Biochemist: The target is a BRCT domain-containing protein from Emticicia.

Target sequence: MNNTEQLKQDMDKFLLDLGINNIFDKELYGSLKDTIVITLNKQTADEEFKTIVRDGLSQAKILISGHISSKNDFWIEDIENGYLAGKVLEIDSILEQI

Starting antibody Fv: VH: QVQLQQSGAELVRPGTSVKVSCKASGYTYDKDNVEWIKQRPGQGLEWIGVIIPVKDKTNYNEKFRVKATLTADKSSSTAYMQLSSLTSDDSAVYFCARNFPEYWGQGTLVTVSA VL: DIVMTQAAPSVPVTPGESVSISCRSSKSLAYGEGIYFLFWFLQRPGQSPQVLIYRVSSRASGVPDRFSGSGSGTAFTLRISRVEAEDVGVYYCMQYHGQLATFGSGTRLEIK

The two are predicted to dock like this:
């Protein structure tokens, strides 16, 4: 399995957890973020890689923002402590580099 | 490797209760929502509800809110579904699922018979 | 109440041919704008359901590329190309929204 295939699998799992399982997987997010940032800094990302990242992180931003605005009971602690808003800002920063 | 093992078949009388278990291995429990699904003989799938052990929360299909009670034991990585006030309509195979919809148990047949 | 409808209760197919299975929801249920947690499952005789497709079009690990999903709004489709005998079973769509899941009625795929 190449790096792009692994990226897609990890992104799909992260989005599934975020959207329907009510989980922000901090370890998986950290691994995704590190992989993305390193690849972009080395300027080795091809268009397939960039497409997966753009699509995946854009979906993550939409999902997180929806959780914040709905004040969902499963997320209320992470909303009140600013964790989710902080992640939206991190995601925006990465998306600007693409 | 994730494996889900459900408790064995149950033959029970109307008006009683039954408790089905779902034990996982190869998984950390704190990330593991457990979904429950009903399938009557020769019929389709019905979602019963979900338990979120990490947040100590449950959510039910309104049809099952009174019928089913979902619980979990974090120390044993086991989730439970209790069905109360059993009738013949409750005769079905009941599945658990974790990391929904990826991992499914083998199903537990519950037969309600006078 | 959300209803997921699979209009065809069964579909006969000749091995090697292609088939499409339809699923409609009674209303559009997107997360944000344009994100649907719409799934397709196969239940083979005597077995537990197996997920084939996540989020409309993303194939689950190990699922052959002859399975594909599409759709948006209220209408979704599973396409199976080059159908094989092992594809026999009942296909369910399911949409998860608002912490509730709703399965479609199922479509049985039968080999002629």
């Amino acid at each position: 399995m190449n790096n792009t295939e692994q990226l897609k699998q990890d992104m799909d799992k992260f989005l599934l957890d975020l959207g329907i399982n009510n989980i922000f997987d901090k370890e998986l997010y950290g691994s995704l973020k590190d992989t993305i940032v390193i690849t972009l800094n080395k300027q080795t990302a091809d268009e397939e890689f960039k497409t997966i990242v753009r699509d995946g992180l854009s979906q993550a931003k939409i999902l997180i923002s929806g959780h914040i605005s709905s004040k969902n009971d499963f997320w209320i602690e992470d909303i009140e402590n600013g964790y989710l808003a902080g992640k939206v800002l991190e995601i925006d920063s990465i998306l600007e580099q693409i | 490797q994730v494996q889900l093992q459900q408790s064995g078949a149950e033959l029970v009388r109307p008006g009683t209760s039954v408790k089905v278990s779902c034990k996982a291995s190869g998984y950390t429990y704190d990330k593991d929502n457990v979904e429950w699904i009903k399938q009557r003989p020769g019929q389709g799938l019905e979602w019963i509800g979900v338990i979120i052990p990490v947040k100590d929360k449950t959510n039910y299909n309104e049809k099952f809110r009174v019928k089913a009670t979902l619980t979990a034991d974090k120390s044993s990585s086991t989730a439970y579904m209790q069905l109360s006030s059993l009738t013949s309509d409750d005769s079905a195979v009941y599945f658990c699922a974790r990391n929904f919809p990826e991992y499914w148990g083998q199903g537990t047949l519950v037969t309600v018979s006078a | 109440d959300i209803v997921m409808t699979q209009a065809a209760p069964s579909v006969p197919v000749t091995p090697g041919e292609s088939v499409s299975i339809s699923c409609r929801s009674s209303k559009s249920l997107a997360y944000g704008e344009g994100i649907y947690f719409l799934f397709w499952f196969l239940q083979r005789p005597g077995q537990s359901p197996q997920v084939l497709i996540y989020r409309v079009s993303s194939r689950a690990s190990g699922v052959p590329d002859r399975f594909s999903g599409s759709g948006s709004g209220t209408a979704f489709t599973l396409r199976i190309s080059r159908v094989e005998a092992e594809d026999v079973g009942v296909y369910y769509c399911m949409q998860y929204h608002g912490q509730l899941a709703t399965f479609g009625s199922g479509t049985r795929l039968e080999i002629k």

Structural biologist: All the structures and binding outcomes here are computational predictions, and none has been measured.

Biochemist: With each chain numbered sequentially, the first trial changes heavy proline 101 to isoleucine, light tyrosine 54 to tryptophan and light tyrosine 96 to glutamate. Does it gain or lose affinity?

Structural biologist: It loses predicted affinity, so the starting design stays. Heavy Ile101 still meets target Leu16, and light Trp54 extends to target Asp12 and Leu15. But light Glu96 puts a charge against hydrophobic target Ile20, which may be costly, and light Ser58 loses its hydrogen bond to target Asp12.

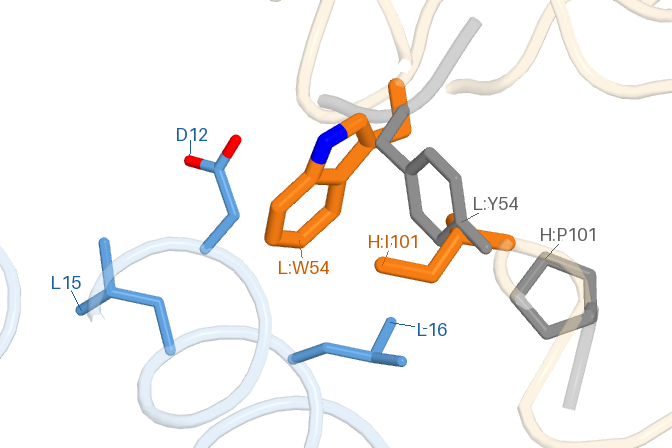
Light tyrosine 54 to tryptophan and heavy proline 101 to isoleucine, with old side chains gray, new ones orange, and target Asp12, Leu15 and Leu16 blue. Dashes in these pictures mark polar contacts in a single prediction; a bond that most other predictions lack is treated as absent in the text.

Biochemist: Does heavy asparagine 33 to proline make a better or a worse binder?

Structural biologist: Neither; predicted binding stays comparable, and the mutation is left out. This CDR-H1 position settles closer against target Asn21, while light Ser58 loses its bond to target Asp12.

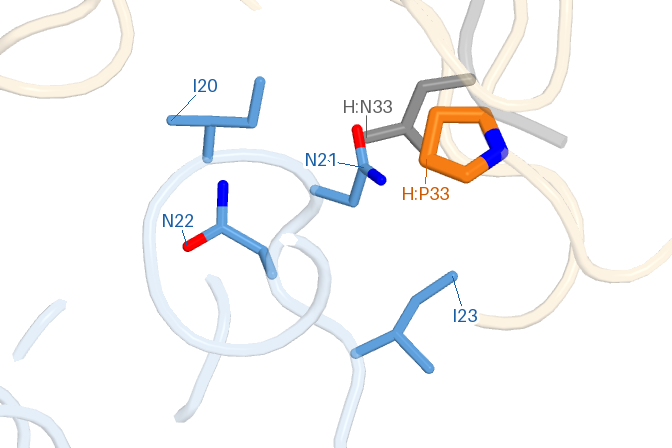
Heavy asparagine 33 to proline, with target Ile20, Asn21, Asn22 and Ile23.

Biochemist: How do you rate light tyrosine 31 to proline, arginine 55 to serine, serine 58 to threonine and serine 61 to leucine together?

Structural biologist: Most likely negative for predicted affinity. In CDR-L2, light Ser55 cannot replace the arginine's salt bridge to target Asp12, a plausible cost even though light Thr58 hydrogen-bonds to target Lys8 and Asp12. Light Pro31 also gives up the tyrosine's contact with target Leu63.

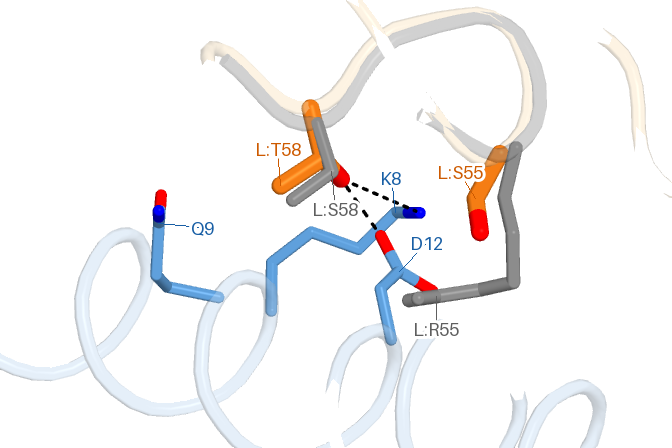
Light arginine 55 to serine and serine 58 to threonine near target Lys8, Gln9 and Asp12, with the old binder overlaid on the new pose.

Biochemist: Does heavy lysine 31 to histidine give a poorer binder than the starting design?

Structural biologist: No, an equivalent one in the prediction, so lysine stays. Its salt bridge from CDR-H1 to target Asp25 gives way to histidine resting against target Ile23, suggesting that this charge pair is replaceable.

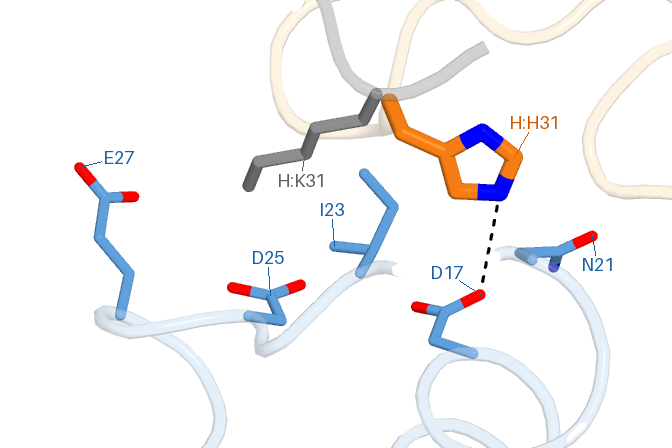
Heavy lysine 31 to histidine, with target Ile23, Asp25 and Glu27.

Biochemist: Might light glutamate 33 to arginine, serine 58 to asparagine and serine 61 to valine weaken binding?

Structural biologist: No, similar binding is expected, and none is kept. Light Asn58 hydrogen-bonds to target Lys8 instead of Asp12, and light Val61 leans on target Gln9. Light position 33 only grazes target Ile62 with either charge.

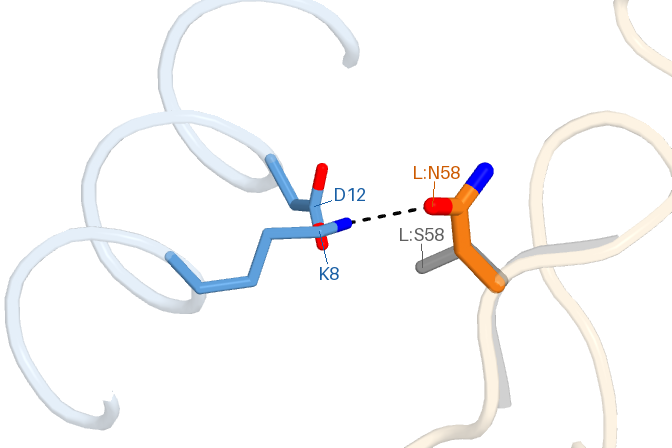
Light serine 58 to asparagine, with target Lys8 and Asp12.

Biochemist: Are heavy asparagine 33 to arginine, asparagine 99 to glycine and proline 101 to asparagine, plus light phenylalanine 37 to leucine, likely to strengthen binding?

Structural biologist: No, predicted binding is far weaker. Light Phe37 in CDR-L1 lies against target Leu16, Gly19, Ile20 and Leu63, a hydrophobic helical surface that the smaller leucine may cover poorly. The variant cannot be placed reliably, so its contacts are unknown.

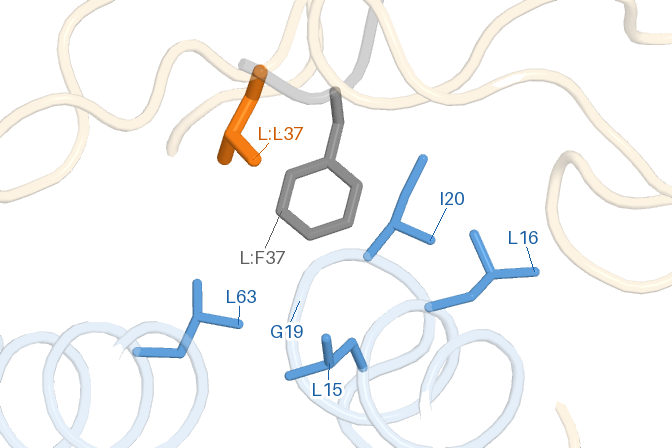
Light phenylalanine 37 to leucine, with target Leu16, Gly19, Ile20 and Leu63.

Biochemist: Does light tyrosine 31 to alanine gain or lose affinity?

Structural biologist: It gains predicted affinity and becomes the best design so far. This CDR-L1 position loses most of its contact with target Leu63, but light Phe37 reaches target Leu15, heavy Asn33 hydrogen-bonds to target Asn21, and the light Arg59 backbone bonds to target Lys8. Removing the bulky ring may let the antibody seat better.

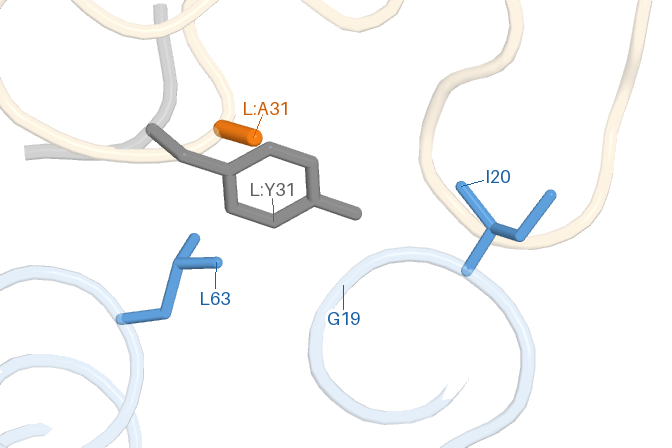
Light tyrosine 31 to alanine, with target Gly19, Ile20 and Leu63.

Biochemist: Do heavy tyrosine 29 to arginine and light glycine 32 to glutamate, phenylalanine 37 to leucine and serine 58 to leucine turn that design into a stronger or a weaker binder?

Structural biologist: A far weaker one, by prediction, with no dependable model of the complex. Light Leu58 lacks the hydroxyl for serine's bonds to target Lys8 and Asp12, and the light Phe37 ring is gone again, as is the heavy Tyr29 ring beside target Lys13. Any of these could contribute.

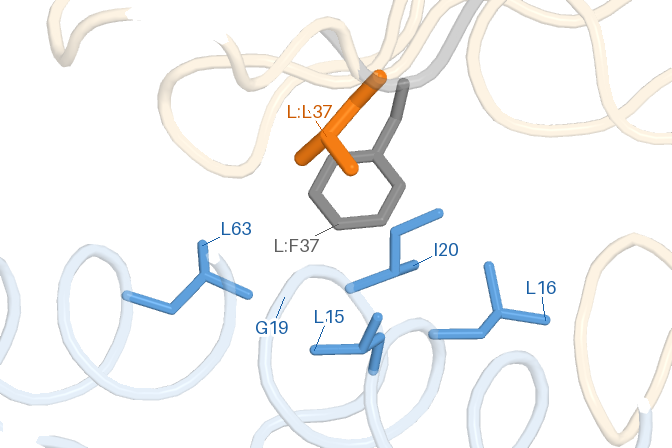
Light phenylalanine 37 to leucine, beside target Leu15, Leu16, Ile20 and Leu63.

Biochemist: How do you rate heavy aspartate 30 to proline with light phenylalanine 37 to leucine and arginine 59 to asparagine?

Structural biologist: Strongly negative for predicted affinity, and the binding geometry is uncertain. Heavy Asp30 has no stable target contact, and light Arg59 bonds through its backbone. That points suspicion toward losing light Phe37, although that mutation is not isolated.

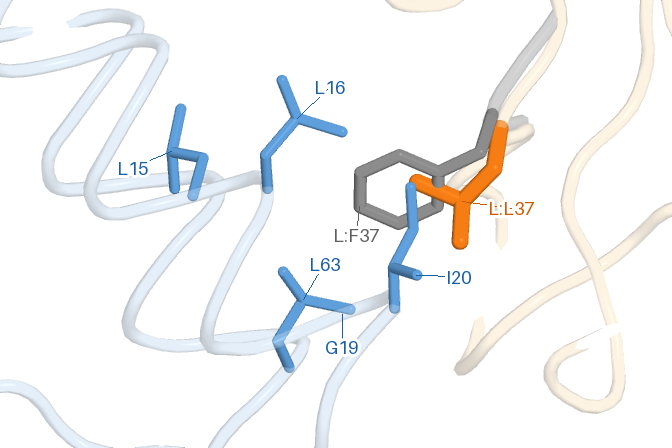
Light phenylalanine 37 to leucine, among target Leu15, Leu16, Gly19, Ile20 and Leu63.

Biochemist: Is the binder poorer with heavy phenylalanine 100 to tyrosine and light isoleucine 35 to leucine, arginine 55 to tyrosine and tyrosine 96 to tryptophan?

Structural biologist: Yes, far poorer in the prediction, with no trustworthy placement. Light Tyr55 lacks the charge to pair with target Asp12. Reshaping light Ile35, beside target Gln59, Ile62 and Leu63, or enlarging light Tyr96, beside target Ile20, might also spoil the fit.

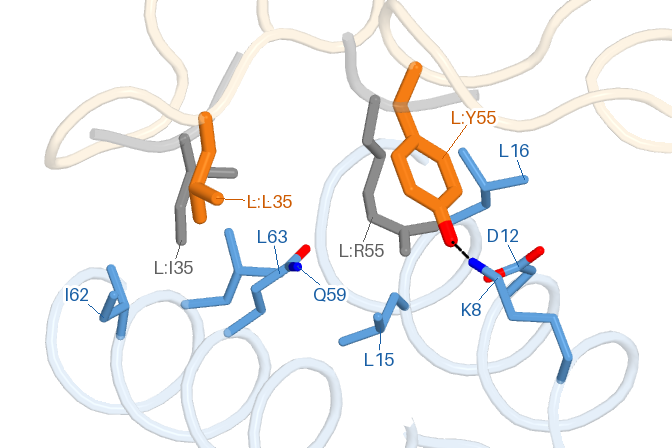
Light arginine 55 to tyrosine and isoleucine 35 to leucine, with target Asp12, Leu15, Gln59, Ile62 and Leu63.

Biochemist: Might heavy tyrosine 29 to phenylalanine, asparagine 33 to proline and proline 101 to glycine weaken binding?

Structural biologist: No, better binding is expected, and all three carry forward. The mutated residues themselves lose contact, including the heavy Asn33 bond to target Asn21. Elsewhere, heavy Lys31 and Asp32 gain salt bridges to target Glu27 and Lys13 respectively, and heavy Ile52 meets target Asn21. Proline restricts a backbone and glycine frees it, so CDR-H1 and CDR-H3 may settle differently.

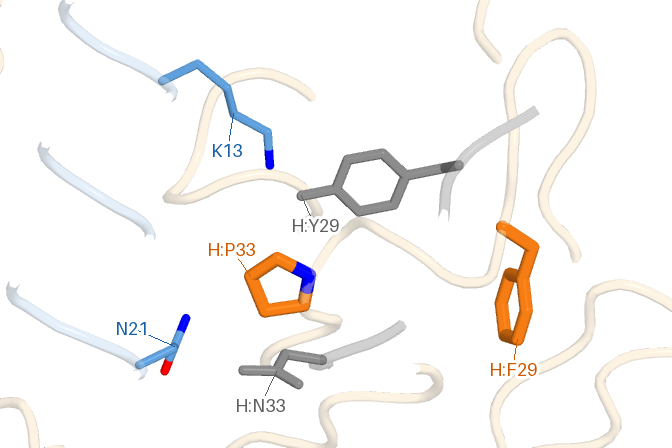
Heavy asparagine 33 to proline and tyrosine 29 to phenylalanine, with target Lys13 and Asn21.

Biochemist: Is heavy aspartate 30 to threonine likely to strengthen binding?

Structural biologist: No, it is predicted to be neutral and is set aside. Neither side chain steadily engages the target. Neighboring heavy Lys31 loses its salt bridge to target Glu27, apparently at little cost.

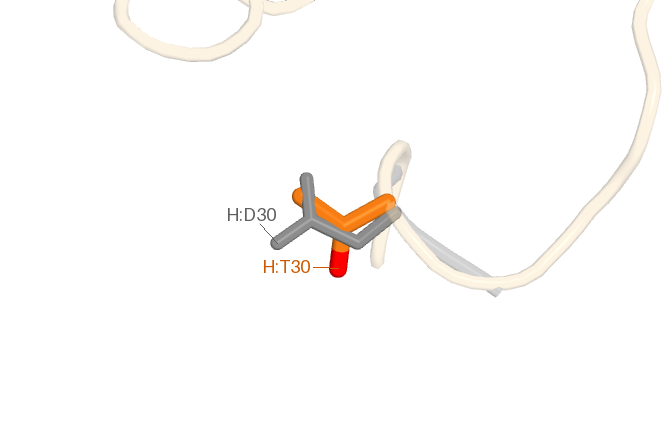
Heavy aspartate 30 to threonine, with no target residue close enough to draw.

Biochemist: Do heavy aspartate 32 to glutamate and light alanine 31 to lysine and isoleucine 35 to leucine bring a gain or a loss?

Structural biologist: A large loss of predicted affinity. Heavy Glu32 keeps the salt bridge to target Lys13, though heavy Asn99 loses its bond there. Light Leu35 lacks isoleucine's contact with target Ile62, and light Lys31 brings bulk and charge near target Gly19 and Ile62. Either light mutation could disturb this nonpolar region.

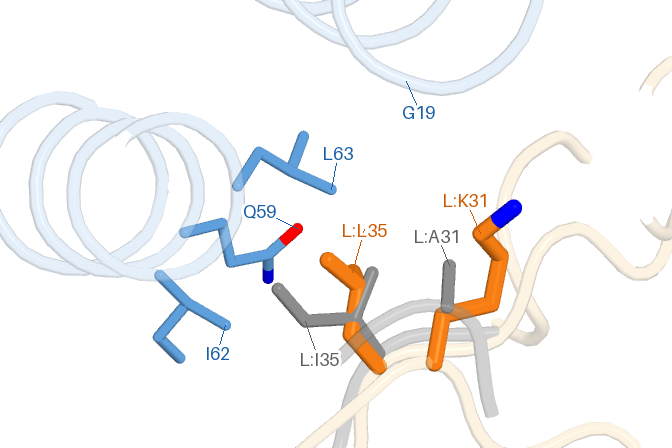
Light isoleucine 35 to leucine and alanine 31 to lysine, with target Gly19, Gln59, Ile62 and Leu63.

Biochemist: Is binding better or worse with heavy lysine 55 to valine and phenylalanine 100 to tyrosine, plus light phenylalanine 37 to arginine and serine 58 to arginine?

Structural biologist: Far worse as modelled, and the antibody sits differently. Light Arg37 lies by target Asn21 and Ile23, away from the hydrophobic patch, where burying a charge would probably be costly. Light Arg58 loses serine's hydrogen bonds, and heavy Val55 ends up against target Gln59, Ile62 and Leu63.

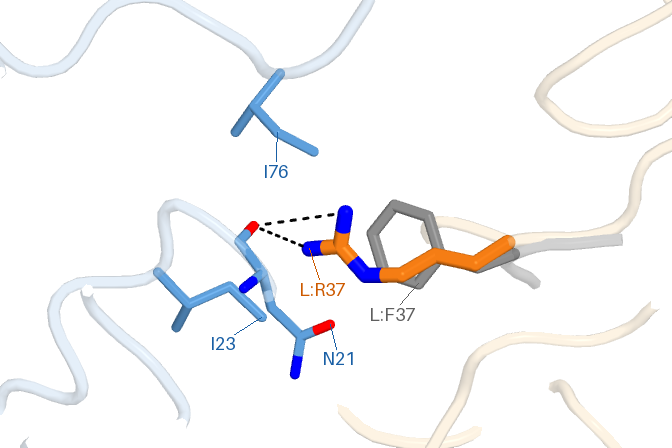
Light phenylalanine 37 to arginine near target Asn21, Ile23 and Ile76, with the old binder overlaid on the new pose.

Biochemist: How do you rate heavy proline 53 to leucine?

Structural biologist: Most likely null for predicted affinity, so the best design so far stands. Neither residue at this CDR-H2 position holds a target contact. Heavy Val54 gains contact with target Ile23, while heavy Lys31 and Asn99 lose their links to target Glu27 and Lys13.

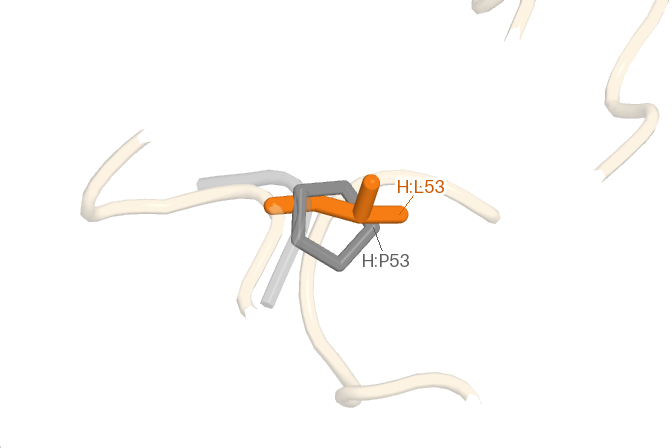
Heavy proline 53 to leucine, with no target residue near enough to show.

Biochemist: Does light serine 61 to alanine give a poorer binder?

Structural biologist: No, predicted binding is equivalent, and serine stays. Removing the hydroxyl costs a hydrogen bond from CDR-L2 to target Gln9. That bond seems to add little, perhaps because water can replace it.

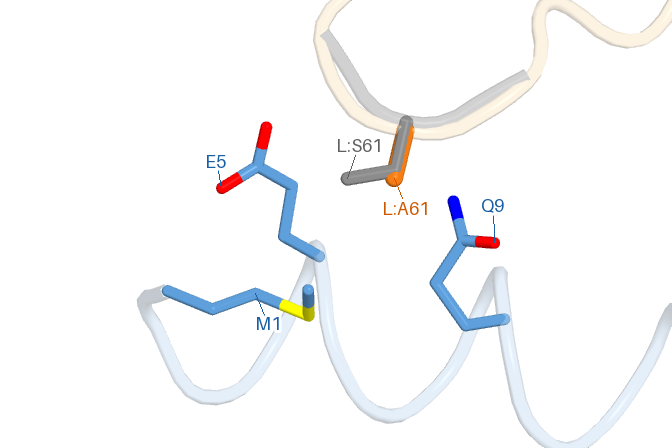
Light serine 61 to alanine, with target Met1, Glu5 and Gln9.

Biochemist: Might heavy proline 53 to leucine, valine 54 to alanine and threonine 58 to isoleucine, with light glycine 32 to tyrosine, weaken binding?

Structural biologist: No, stronger binding is expected, and all four are kept. Where glycine only brushes target Ile62, light Tyr32 lies against target Leu63, Gly66 and His67 and hydrogen-bonds to that histidine. The mutated heavy residues make little contact, so the tyrosine is an attractive explanation. However, heavy Lys55 also gains a bond to the target Asn22 backbone, and heavy Phe100 and light Gln99 reach target Asn21, so the credit may be shared.

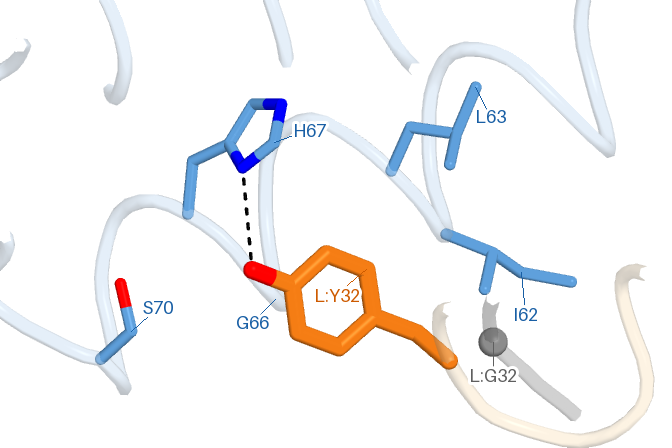
Light glycine 32 to tyrosine, with target Ile62, Leu63, Gly66 and His67.

Biochemist: Are heavy lysine 57 to valine and light glycine 98 to tyrosine and glutamine 99 to threonine likely to strengthen binding?

Structural biologist: No, they are predicted to weaken it and are dropped. In CDR-L3, the shorter light Thr99 loses glutamine's contact with target Asn21, a possible cause, while light Tyr98 finds no lasting partner. Heavy position 57 only skims target Phe74 either way.

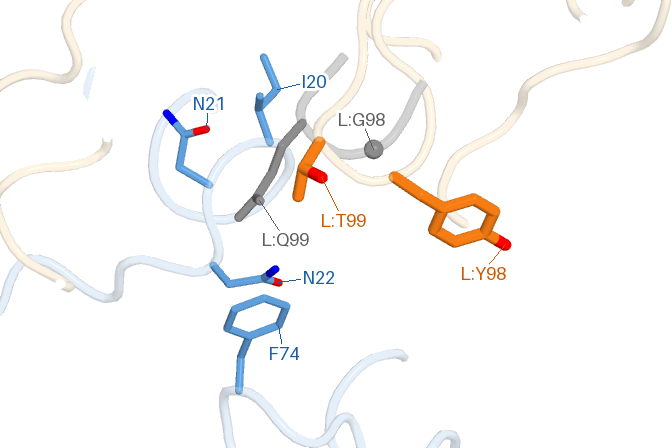
Light glutamine 99 to threonine and glycine 98 to tyrosine, with target Ile20, Asn21, Asn22 and Phe74.

Biochemist: Which design is best overall?

Structural biologist: It carries light Ala31 and Tyr32 with heavy Phe29, Pro33, Leu53, Ala54, Ile58 and Gly101. It is predicted to bind far better than the start, with a confidently modelled interface.

Final sequence: VH: QVQLQQSGAELVRPGTSVKVSCKASGYTFDKDPVEWIKQRPGQGLEWIGVIILAKDKINYNEKFRVKATLTADKSSSTAYMQLSSLTSDDSAVYFCARNFGEYWGQGTLVTVSA VL: DIVMTQAAPSVPVTPGESVSISCRSSKSLAAYEGIYFLFWFLQRPGQSPQVLIYRVSSRASGVPDRFSGSGSGTAFTLRISRVEAEDVGVYYCMQYHGQLATFGSGTRLEIK

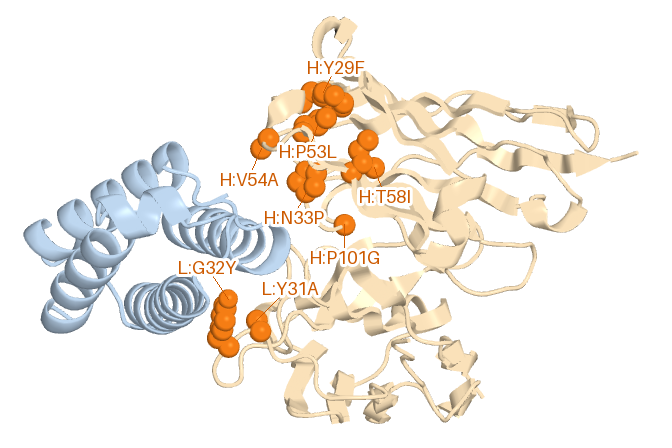
The final complex, with the target pale blue, the binder pale orange, and side chains that differ from the start as orange spheres.

Biochemist: What does this target want from a binder?

Structural biologist: The predictions favor aromatic and aliphatic cover for its hydrophobic helices. Light Phe37 spans target Leu16, Gly19, Ile20 and Leu63, supported around that patch by heavy Phe100 and light Phe39, Tyr54 and Tyr96. Light Ile35 and Tyr32 follow the target helix from Gln59 to His67. Light position 31 does best with a small alanine, the only gain traced to a single mutation.

Around that core, they favor complementary polar groups: light Arg55 for target Asp12, light Ser58 for target Lys8 and Asp12, heavy Asp32 and Asn99 for target Lys13, and light Gln99 for target Asn21. Heavy Lys31 and light Ser61 appear more forgiving.

They argue against replacing light Phe37, Ile35 or Arg55, or putting charge beside the hydrophobic patch at light positions 31, 37 or 96, although these warnings are inferred from mutations made in combination.